Shaping a minibinder against TsaE

A leucine in a loop of TsaE, a tRNA threonylcarbamoyladenosine biosynthesis protein from Bacillota, offers a binder both a greasy side chain and a backbone open to hydrogen bonding. A strand follows it, and acidic helical residues lie nearby.

Target sequence: MMHQENKTAKRTLVVETPSETRCLGKLLGEQLKGGEVILLAGSLGAGKTTMVQGIAAGLGIQEHVKSPSFVLERIYRGRLVLHHFDFYRLTQEDILESGLLYDIDDSAVVAIEWPERAGEALPDSTLKVNIGFHEECLDSRPVKSENKCRITLETSEARWVEVIETIWRHRNENG

Starting minibinder, 72 residues: ERVRGNYFFITADVADESPPGDDRPLFANIYAEAGRILREHPDAELIAFTMEALDDGRTARVRYLFKFLHPQ

A model of the two together, with the target as the first chain:
């Protein structure tokens, strides 16, 4: 058993449906205690908002979670408050100089889509989630299913290392 | 109402009577209110906005982020 203080975790899962992405998100959301910052990077259309839908379900949020793409942020209330940002349309200057992340309650959960837009304005993260299309270049043939995705979970916080390792182990035991 | 650097925020409550699955009426109200604010601030542009549905089920609280067209 590895020491919590000595470890990071980075695990990659392959999912085949949006329902699996939501289920993973729900498992993560059930572990939230408040104050977490979750970064969601990856390809357009690969399932970042679907992951947030799952996280919101794990928070008991009853509202339908939508992409904020025309909206900087949507705020949802469950057992914790969820701030769902989409930085796609913002510059680093907009994020840094406006102080838009500055007024968020320390007990809330922050989920950020397109975090790379923030550069130096990006807060320290609890969990990094990268979602991309799963593609094998076997004889230059794409994967048959367009919905197949790779989800990489990365953390350096001891409690979240245990969460990620438990999820990964459980999928491999059942796989 | 709050100024930080070349940016400021204004909060407004707008009507949200959109049917389930169709938020176009809500966005129309959001942008109409932004237009009203911009008439009072001809030196600014709208950058983005946040929104939160209030408990009454018919109001959205919107915080608009504006940027001055010319640095201070």
């Amino acid at each position: 058993m590895m020491h919590q203080e000595n470890k990071t975790a980075k695990r990659t899962l392959v999912v085949e449906t949006p329902s699996e992405t939501r289920c993973l998100g729900k498992l993560l959301g059930e572990q939230l205690k408040g104050g977490e910052v979750i970064l969601l990077a990856g390809s357009l259309g690969a399932g970042k908002t679907t992951m947030v839908q799952g996280i919101a379900a794990g928070l008991g949020i009853q509202e339908h979670v939508k992409s904020p793409s025309f909206v900087l942020e949507r705020i949802y209330r469950g057992r914790l408050v969820l701030h769902h940002f989409d930085f796609y349309r913002l510059t680093q200057e907009d994020i840094l100089e406006s102080g838009l992340l500055y007024d968020i309650d320390d007990s809330a959960v922050v989920a950020i889509e397109w975090p790379e837009r923030a550069g130096e304005a990006l807060p320290d993260s609890t969990l990094k989630v990268n979602i991309g299309f799963h593609e094998e270049c076997l004889d230059s043939r794409p994967v048959k299913s367009e919905n197949k995705c790779r989800i990489t979970l990365e953390t350096s916080e001891a409690r979240w290392v245990e969460v990620i390792e438990t999820i990964w182990r459980h999928r491999n035991e059942n796989g | 109402e709050r100024v930080r650097g070349n940016y400021f925020f204004i909060t407004a409550d707008v009507a949200d009577e959109s049917p389930p699955g169709d938020d176009r009426p809500l966005f129309a109200n959001i942008y109409a209110e932004a237009g009203r604010i911009l008439r009072e601030h001809p030196d600014a542009e709208l950058i983005a906005f946040t929104m939160e549905a209030l408990d009454d089920g018919r109001t959205a609280r919107v915080r608009y982020l504006f940027k001055f067209l010319h640095p201070q």

Every structure and effect on binding described here is computed, not measured.

That leucine is the target's Leu72. At the start, binder strand 3 pairs with the backbone of target Leu72, Glu73 and Ile75. Strands 1, 2 and 4 face the target's acidic stretch from Glu93 to Asp103, and helix 1 meets its Lys66, Val71 and Arg74. Mutations are always in the binder, and each design is made from and compared with the best so far, called the working design.

1. If Phe27→Met were made in helix 1, predicted binding would stay about the same. Both side chains rest against target Val71, which suggests that a flexible hydrophobic chain can stand in for the ring. The starting sequence remains the working design.

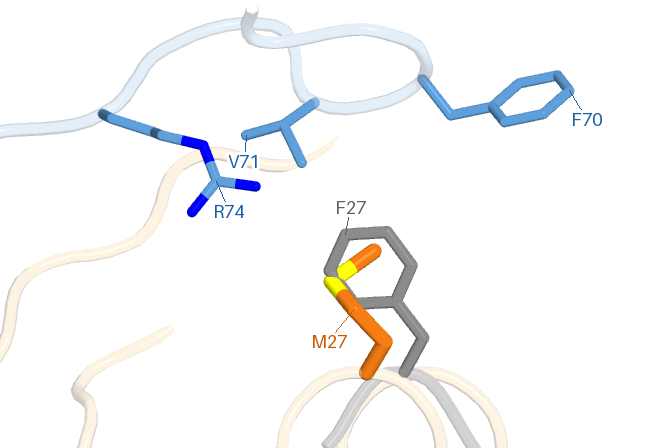
Phe27→Met beside target Phe70, Val71 and Arg74, with the old side chain in gray, the new one in orange and target residues in blue. Dashes in these pictures mark polar contacts in a single prediction; the discussion ignores those that don't recur across predictions.

2. Model output for Tyr7→Arg, in strand 2: impaired binding. The tyrosine hydrogen-bonds to target Asp94 and lies across Asp94, Glu97 and Ser98. Arginine might seem suited to this acidic patch, but its position cannot be modelled reliably, so no new contacts explain the loss. Tyr7 stays.

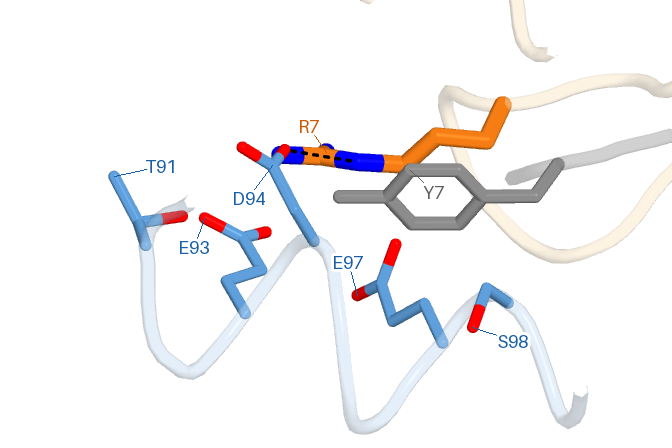
Tyr7→Arg near target Glu93, Asp94, Glu97 and Ser98.

3. Once Thr50→Ser is in strand 3, affinity is expected to be higher. Threonine touches target Leu72 and Glu73, whereas serine touches only Glu73. Shedding a methyl group may ease crowding where the strands pair. This becomes the working design.

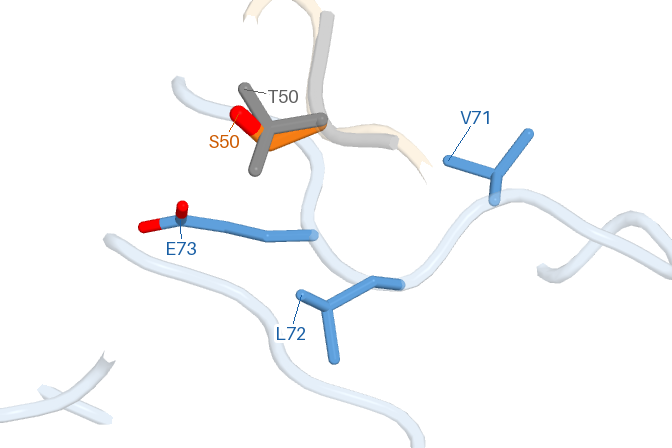
Thr50→Ser with target Val71, Leu72 and Glu73.

4. In silico, Ala48→Asn in strand 3 should raise affinity greatly. Alanine merely touches target Leu72. Asparagine keeps that contact, hydrogen-bonds to the leucine's backbone and reaches target Leu90. Its short amide probably helps by extending the hydrogen bonding between the two chains. Asn48 is carried forward.

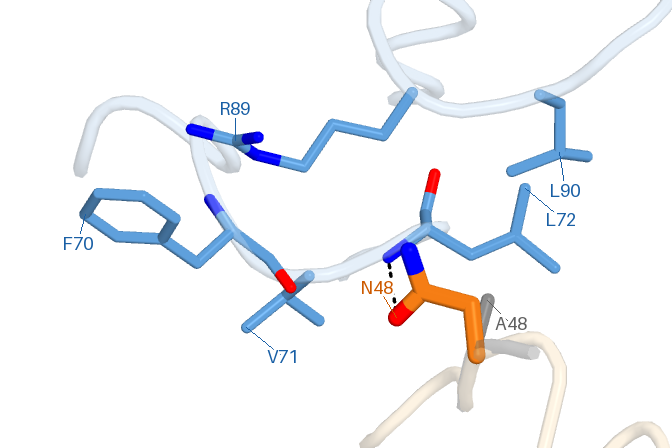
Ala48→Asn among target Phe70, Leu72, Arg89 and Leu90.

5. Here's what Arg2→Val in strand 1, with Asn48→Trp and Glu52→Tyr in strand 3, does to this binder: it sharply lowers predicted affinity. Val2 gives up a salt bridge to target Asp103. Trp48 still touches target Leu72 but loses the bond to its backbone and the contact with Leu90. Tyr52 lies against target Ile75 and Arg77 without the glutamate's salt bridge to Arg77. Any of these losses could contribute, and the set is dropped.

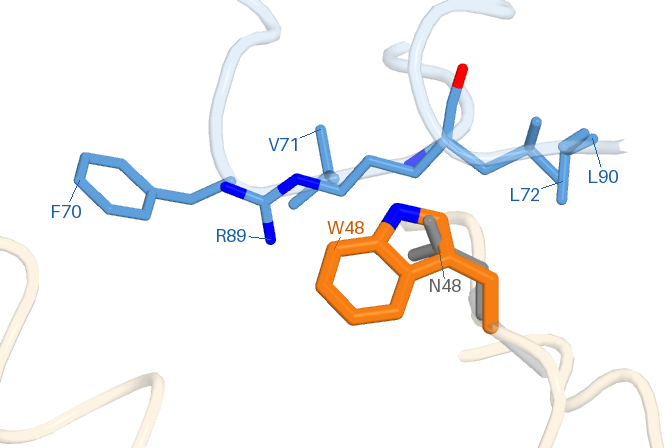
Asn48→Trp with target Phe70, Leu72, Arg89 and Leu90.

6. If Asn48→His, Ser50→Thr and Glu52→Gln are introduced along strand 3, the computed verdict is severe impairment. In the working design, Asn48 bonds to the backbone of target Leu72, Ser50 now hydrogen-bonds to target Glu73, and Glu52 pairs with target Arg77. The variant yields no trustworthy structure, so which interactions survive is unknown. None of the mutations is kept.

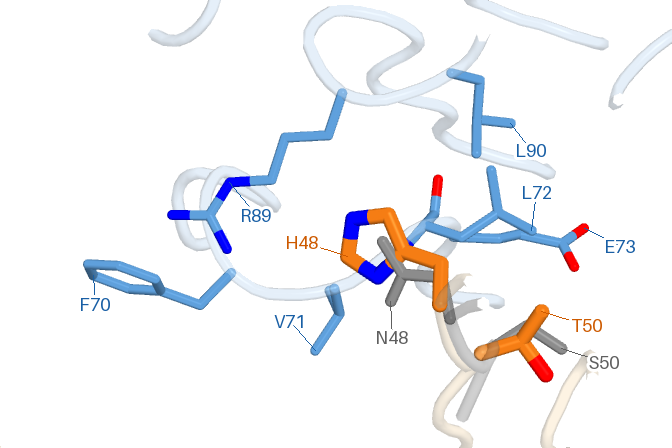
Asn48→His and Ser50→Thr near target Phe70, Leu72, Glu73 and Leu90.

7. If Phe49→Val were made in strand 3, modelled binding would be badly compromised. Valine preserves the contact with target Val71 and the backbone pairing with Leu72, and adds pairing with Glu73. Elsewhere, binder Tyr31 gains target Phe70, while binder Phe9 leaves target Ser98 and Leu100. The local contacts do not explain the drop, though the large ring may help seat the whole binder. Phe49 stays.

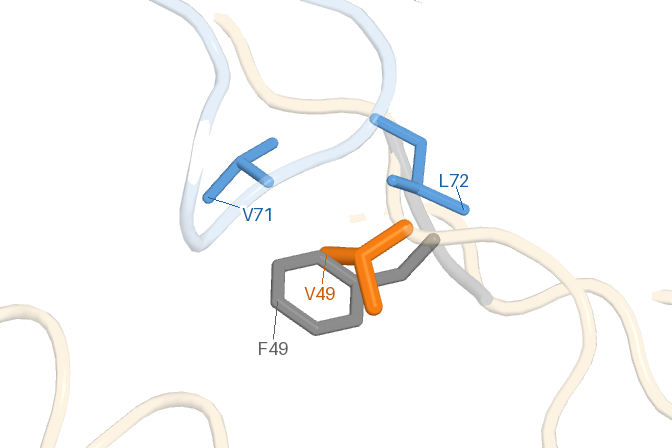
Phe49→Val beside target Val71 and Leu72.

8. Model output for Tyr7→His, Asn48→Met and Glu52→Val, across strands 2 and 3: greatly impaired binding. The original side chains make polar contacts with target Asp94, Leu72 and Arg77, respectively. Their replacements cannot be placed with confidence, although methionine lacks the amide and valine the charge that those positions were using. The working design is unchanged.

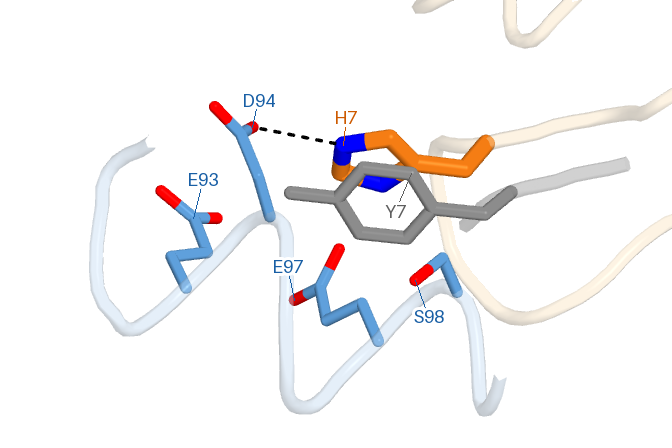
Tyr7→His facing target Glu93, Asp94, Glu97 and Ser98.

9. Once Glu1→Met, Arg2→Glu and Asp23→Glu are in the sequence, predicted affinity is higher. Position 1, at the chain's tip, has no lasting target contact either way. Glu2 trades a salt bridge with target Asp103 for a nearby like charge, normally a cost. In helix 1, Asp23 pairs only with target Lys66 at this stage, while the longer Glu23 lies against Lys66 and bridges to both it and Arg74. Binder Arg4 also gains a bond to the backbone of target Ser98. The added reach of Glu23 is a plausible benefit, but no design isolates it. All three mutations are carried forward.

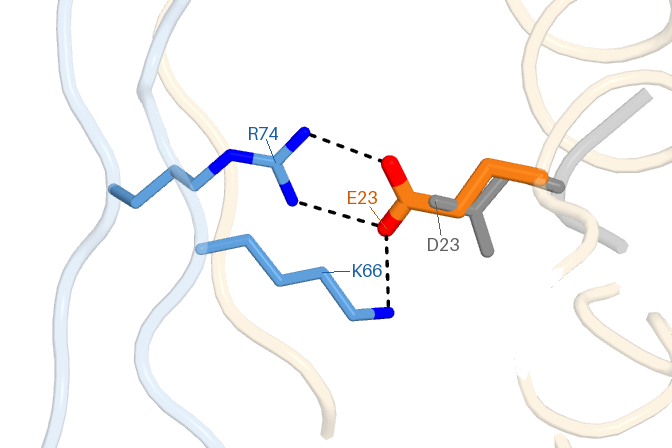
Asp23→Glu with target Lys66 and Arg74.

10. In silico, Tyr7→Thr in strand 2 should lower affinity. Threonine reaches only target Ser98, giving up the hydrogen bond to Asp94 and the coverage of Asp94 and Glu97. Binder Ile47 and Lys67 pick up contacts with target Asp94, apparently without making up for the ring. Tyr7 is retained.

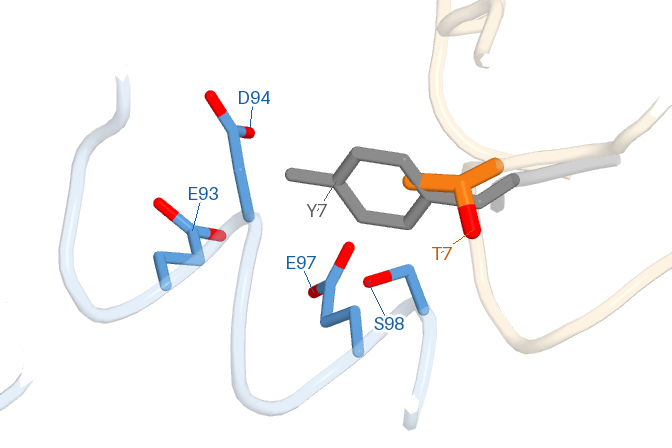
Tyr7→Thr beside target Glu93, Asp94, Glu97 and Ser98.

11. Here's what Lys67→Arg does in strand 4: it leaves computed affinity about the same. The salt bridge moves from target Glu93 to neighbouring Asp94, seemingly an even exchange on this acidic surface. The working design keeps lysine.

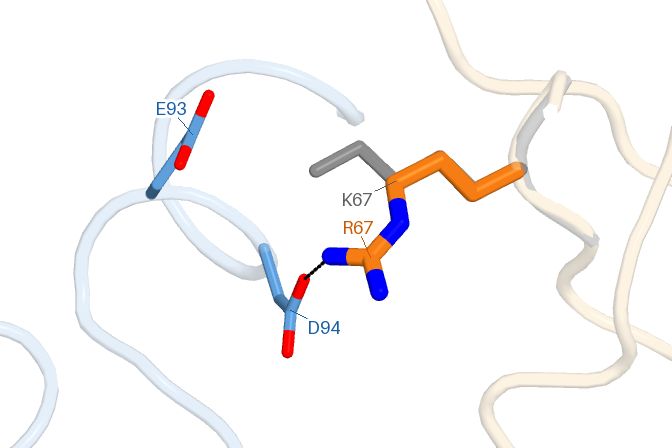
Lys67→Arg with target Glu93 and Asp94.

12. If Ala15→Pro is introduced in strand 2, the predicted verdict is essentially no change. Neither residue makes steady contact with the target. Proline often disrupts strands, but this position appears to tolerate it. Ala15 stays.

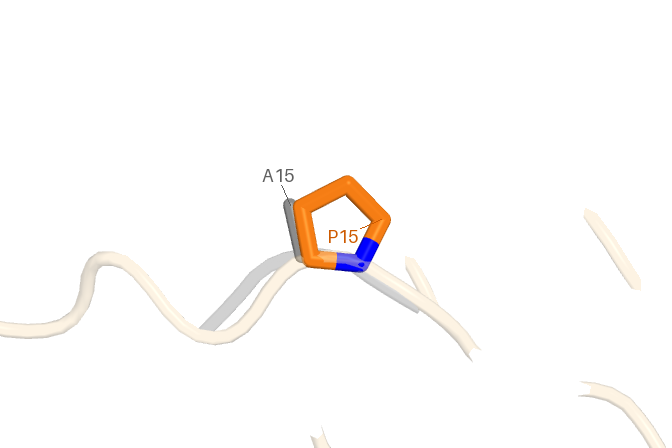
Ala15→Pro, with no target residue near enough to be drawn.

13. If Phe9→Tyr in strand 2 were combined with Ile47→Arg and Met51→Phe in strand 3, binding would be expected to suffer greatly. Tyr9 hydrogen-bonds to target Ser98 but loses Leu100. Arg47 forms a salt bridge with target Asp94, which isoleucine only grazes. Phe51 keeps methionine's backbone pairing and its contacts with target Val71 and Arg74, while binder Asn48 loses target Leu90. The new polar bonds may not repay the disturbed hydrophobic packing, but no single mutation can be blamed. The set is dropped.

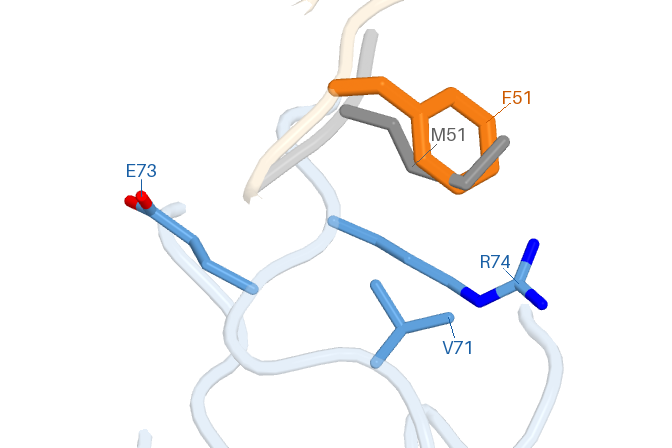
Met51→Phe near target Val71, Glu73 and Arg74.

14. Model output for Arg63→Ala, in strand 4: much weaker binding. Arginine forms a salt bridge with target Asp103, whereas alanine has no stable target contact. The size of the loss suggests that this charge pair is an important anchor. Arg63 stays.

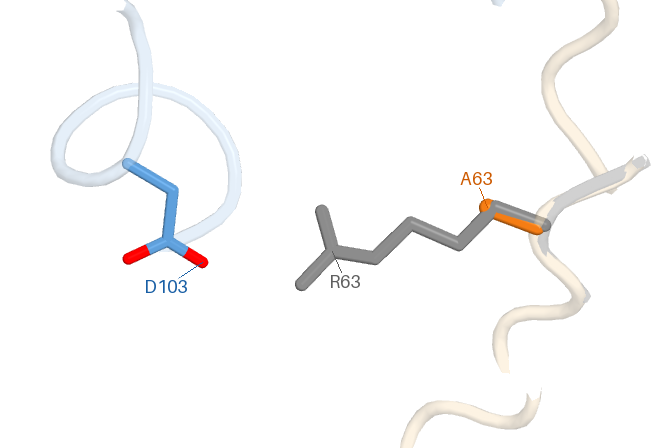
Arg63→Ala opposite target Asp103.

15. Once Asn48→Trp alone is in strand 3, modelled affinity is far lower. Tryptophan still touches target Leu72 and Leu90, but loses the hydrogen bonds that asparagine now makes to the backbone of target Phe70 and Leu72. Since alanine also lacks such bonds and fares poorly, a well-placed amide appears to matter more than bulk. Asn48 is retained.

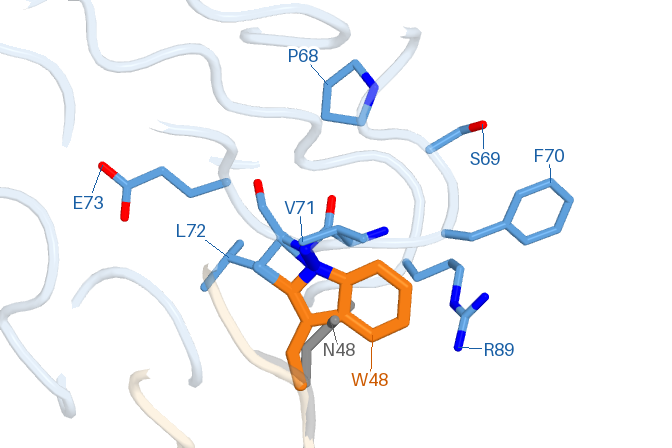
Asn48→Trp alongside target Pro68 through Glu73 and Arg89.

16. In silico, Phe9→Trp in strand 2 should scarcely alter affinity. The larger ring keeps target Ser98 and Leu100, reaches Leu72 and bonds to the Ser98 backbone. However, binder Arg4 loses its bonds to the backbone of target Ser98 and Gly99, and binder Asn48 loses target Leu90. Gains and losses may cancel, and Phe9 stays.

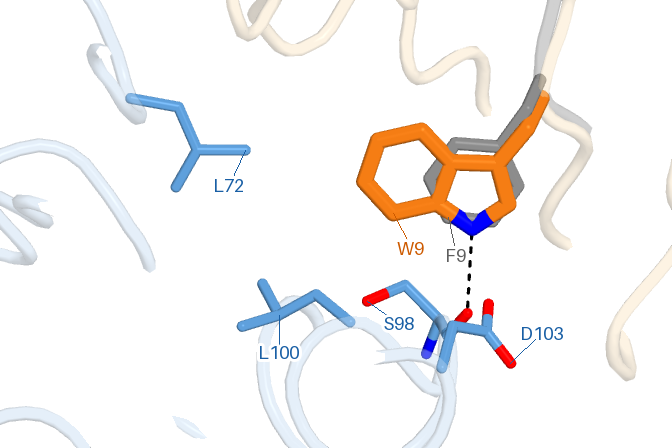
Phe9→Trp among target Leu72, Ser98, Leu100 and Asp103.

17. Here's what Ser50→Arg does in strand 3: it lowers predicted affinity. Arginine lies against target Glu73 and Ile75, but loses serine's hydrogen bond to Glu73 and forms no salt bridge in return. Binder Glu52 also loses its close packing against target Arg77. As with threonine, the larger side chain seems to fit less well. Ser50 is kept.

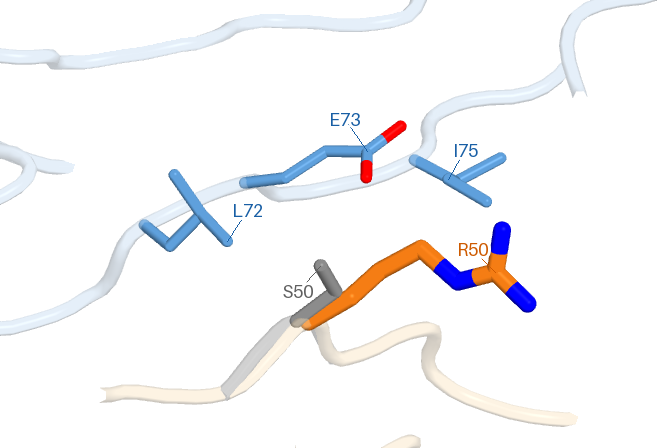
Ser50→Arg with target Leu72, Glu73 and Ile75.

The best overall is design 9, which carries Glu1→Met, Arg2→Glu, Asp23→Glu, Ala48→Asn and Thr50→Ser. It is predicted to bind far better than the start, and its interface is modelled with confidence.

Final sequence: MEVRGNYFFITADVADESPPGDERPLFANIYAEAGRILREHPDAELINFSMEALDDGRTARVRYLFKFLHPQ

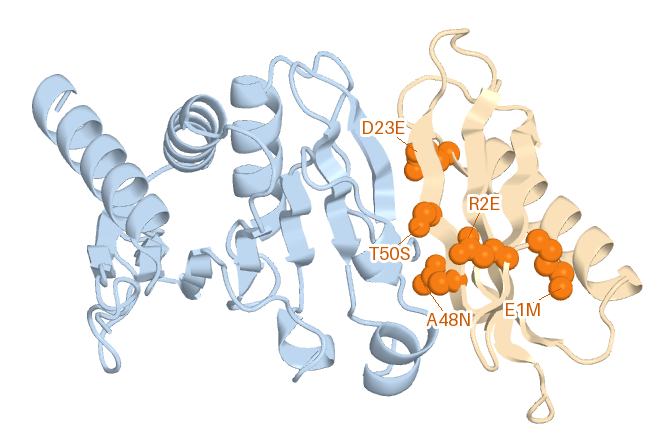
The final complex, with the target in pale blue, the binder in pale orange and side chains that differ from the start as orange spheres.

Against this target, the predictions favor a strand that pairs with the backbone of Leu72, Glu73 and Ile75 through binder positions 49 and 51. Along that strand they prefer a short amide at 48 to bond to the target's loop backbone, a large ring at 49 over target Val71, and a small hydroxyl side chain at 50 beside target Glu73. Toward the acidic stretch, they favor tyrosine at 7 across target Asp94, Glu97 and Ser98, and arginine at 63 opposite target Asp103. Glutamates at 23 and 52 complement the target's Lys66, Arg74 and Arg77, though the evidence for them comes only from combined mutations.

There is room for methionine at 27, tryptophan at 9, arginine at 67 and proline at 15, each tried singly. The predictions argue against bulk at 48 or 50, replacing the ring at 49 with valine, giving up the tyrosine at 7, and removing the charge at 63. They also caution against adding arginine simply because an acidic target residue is near.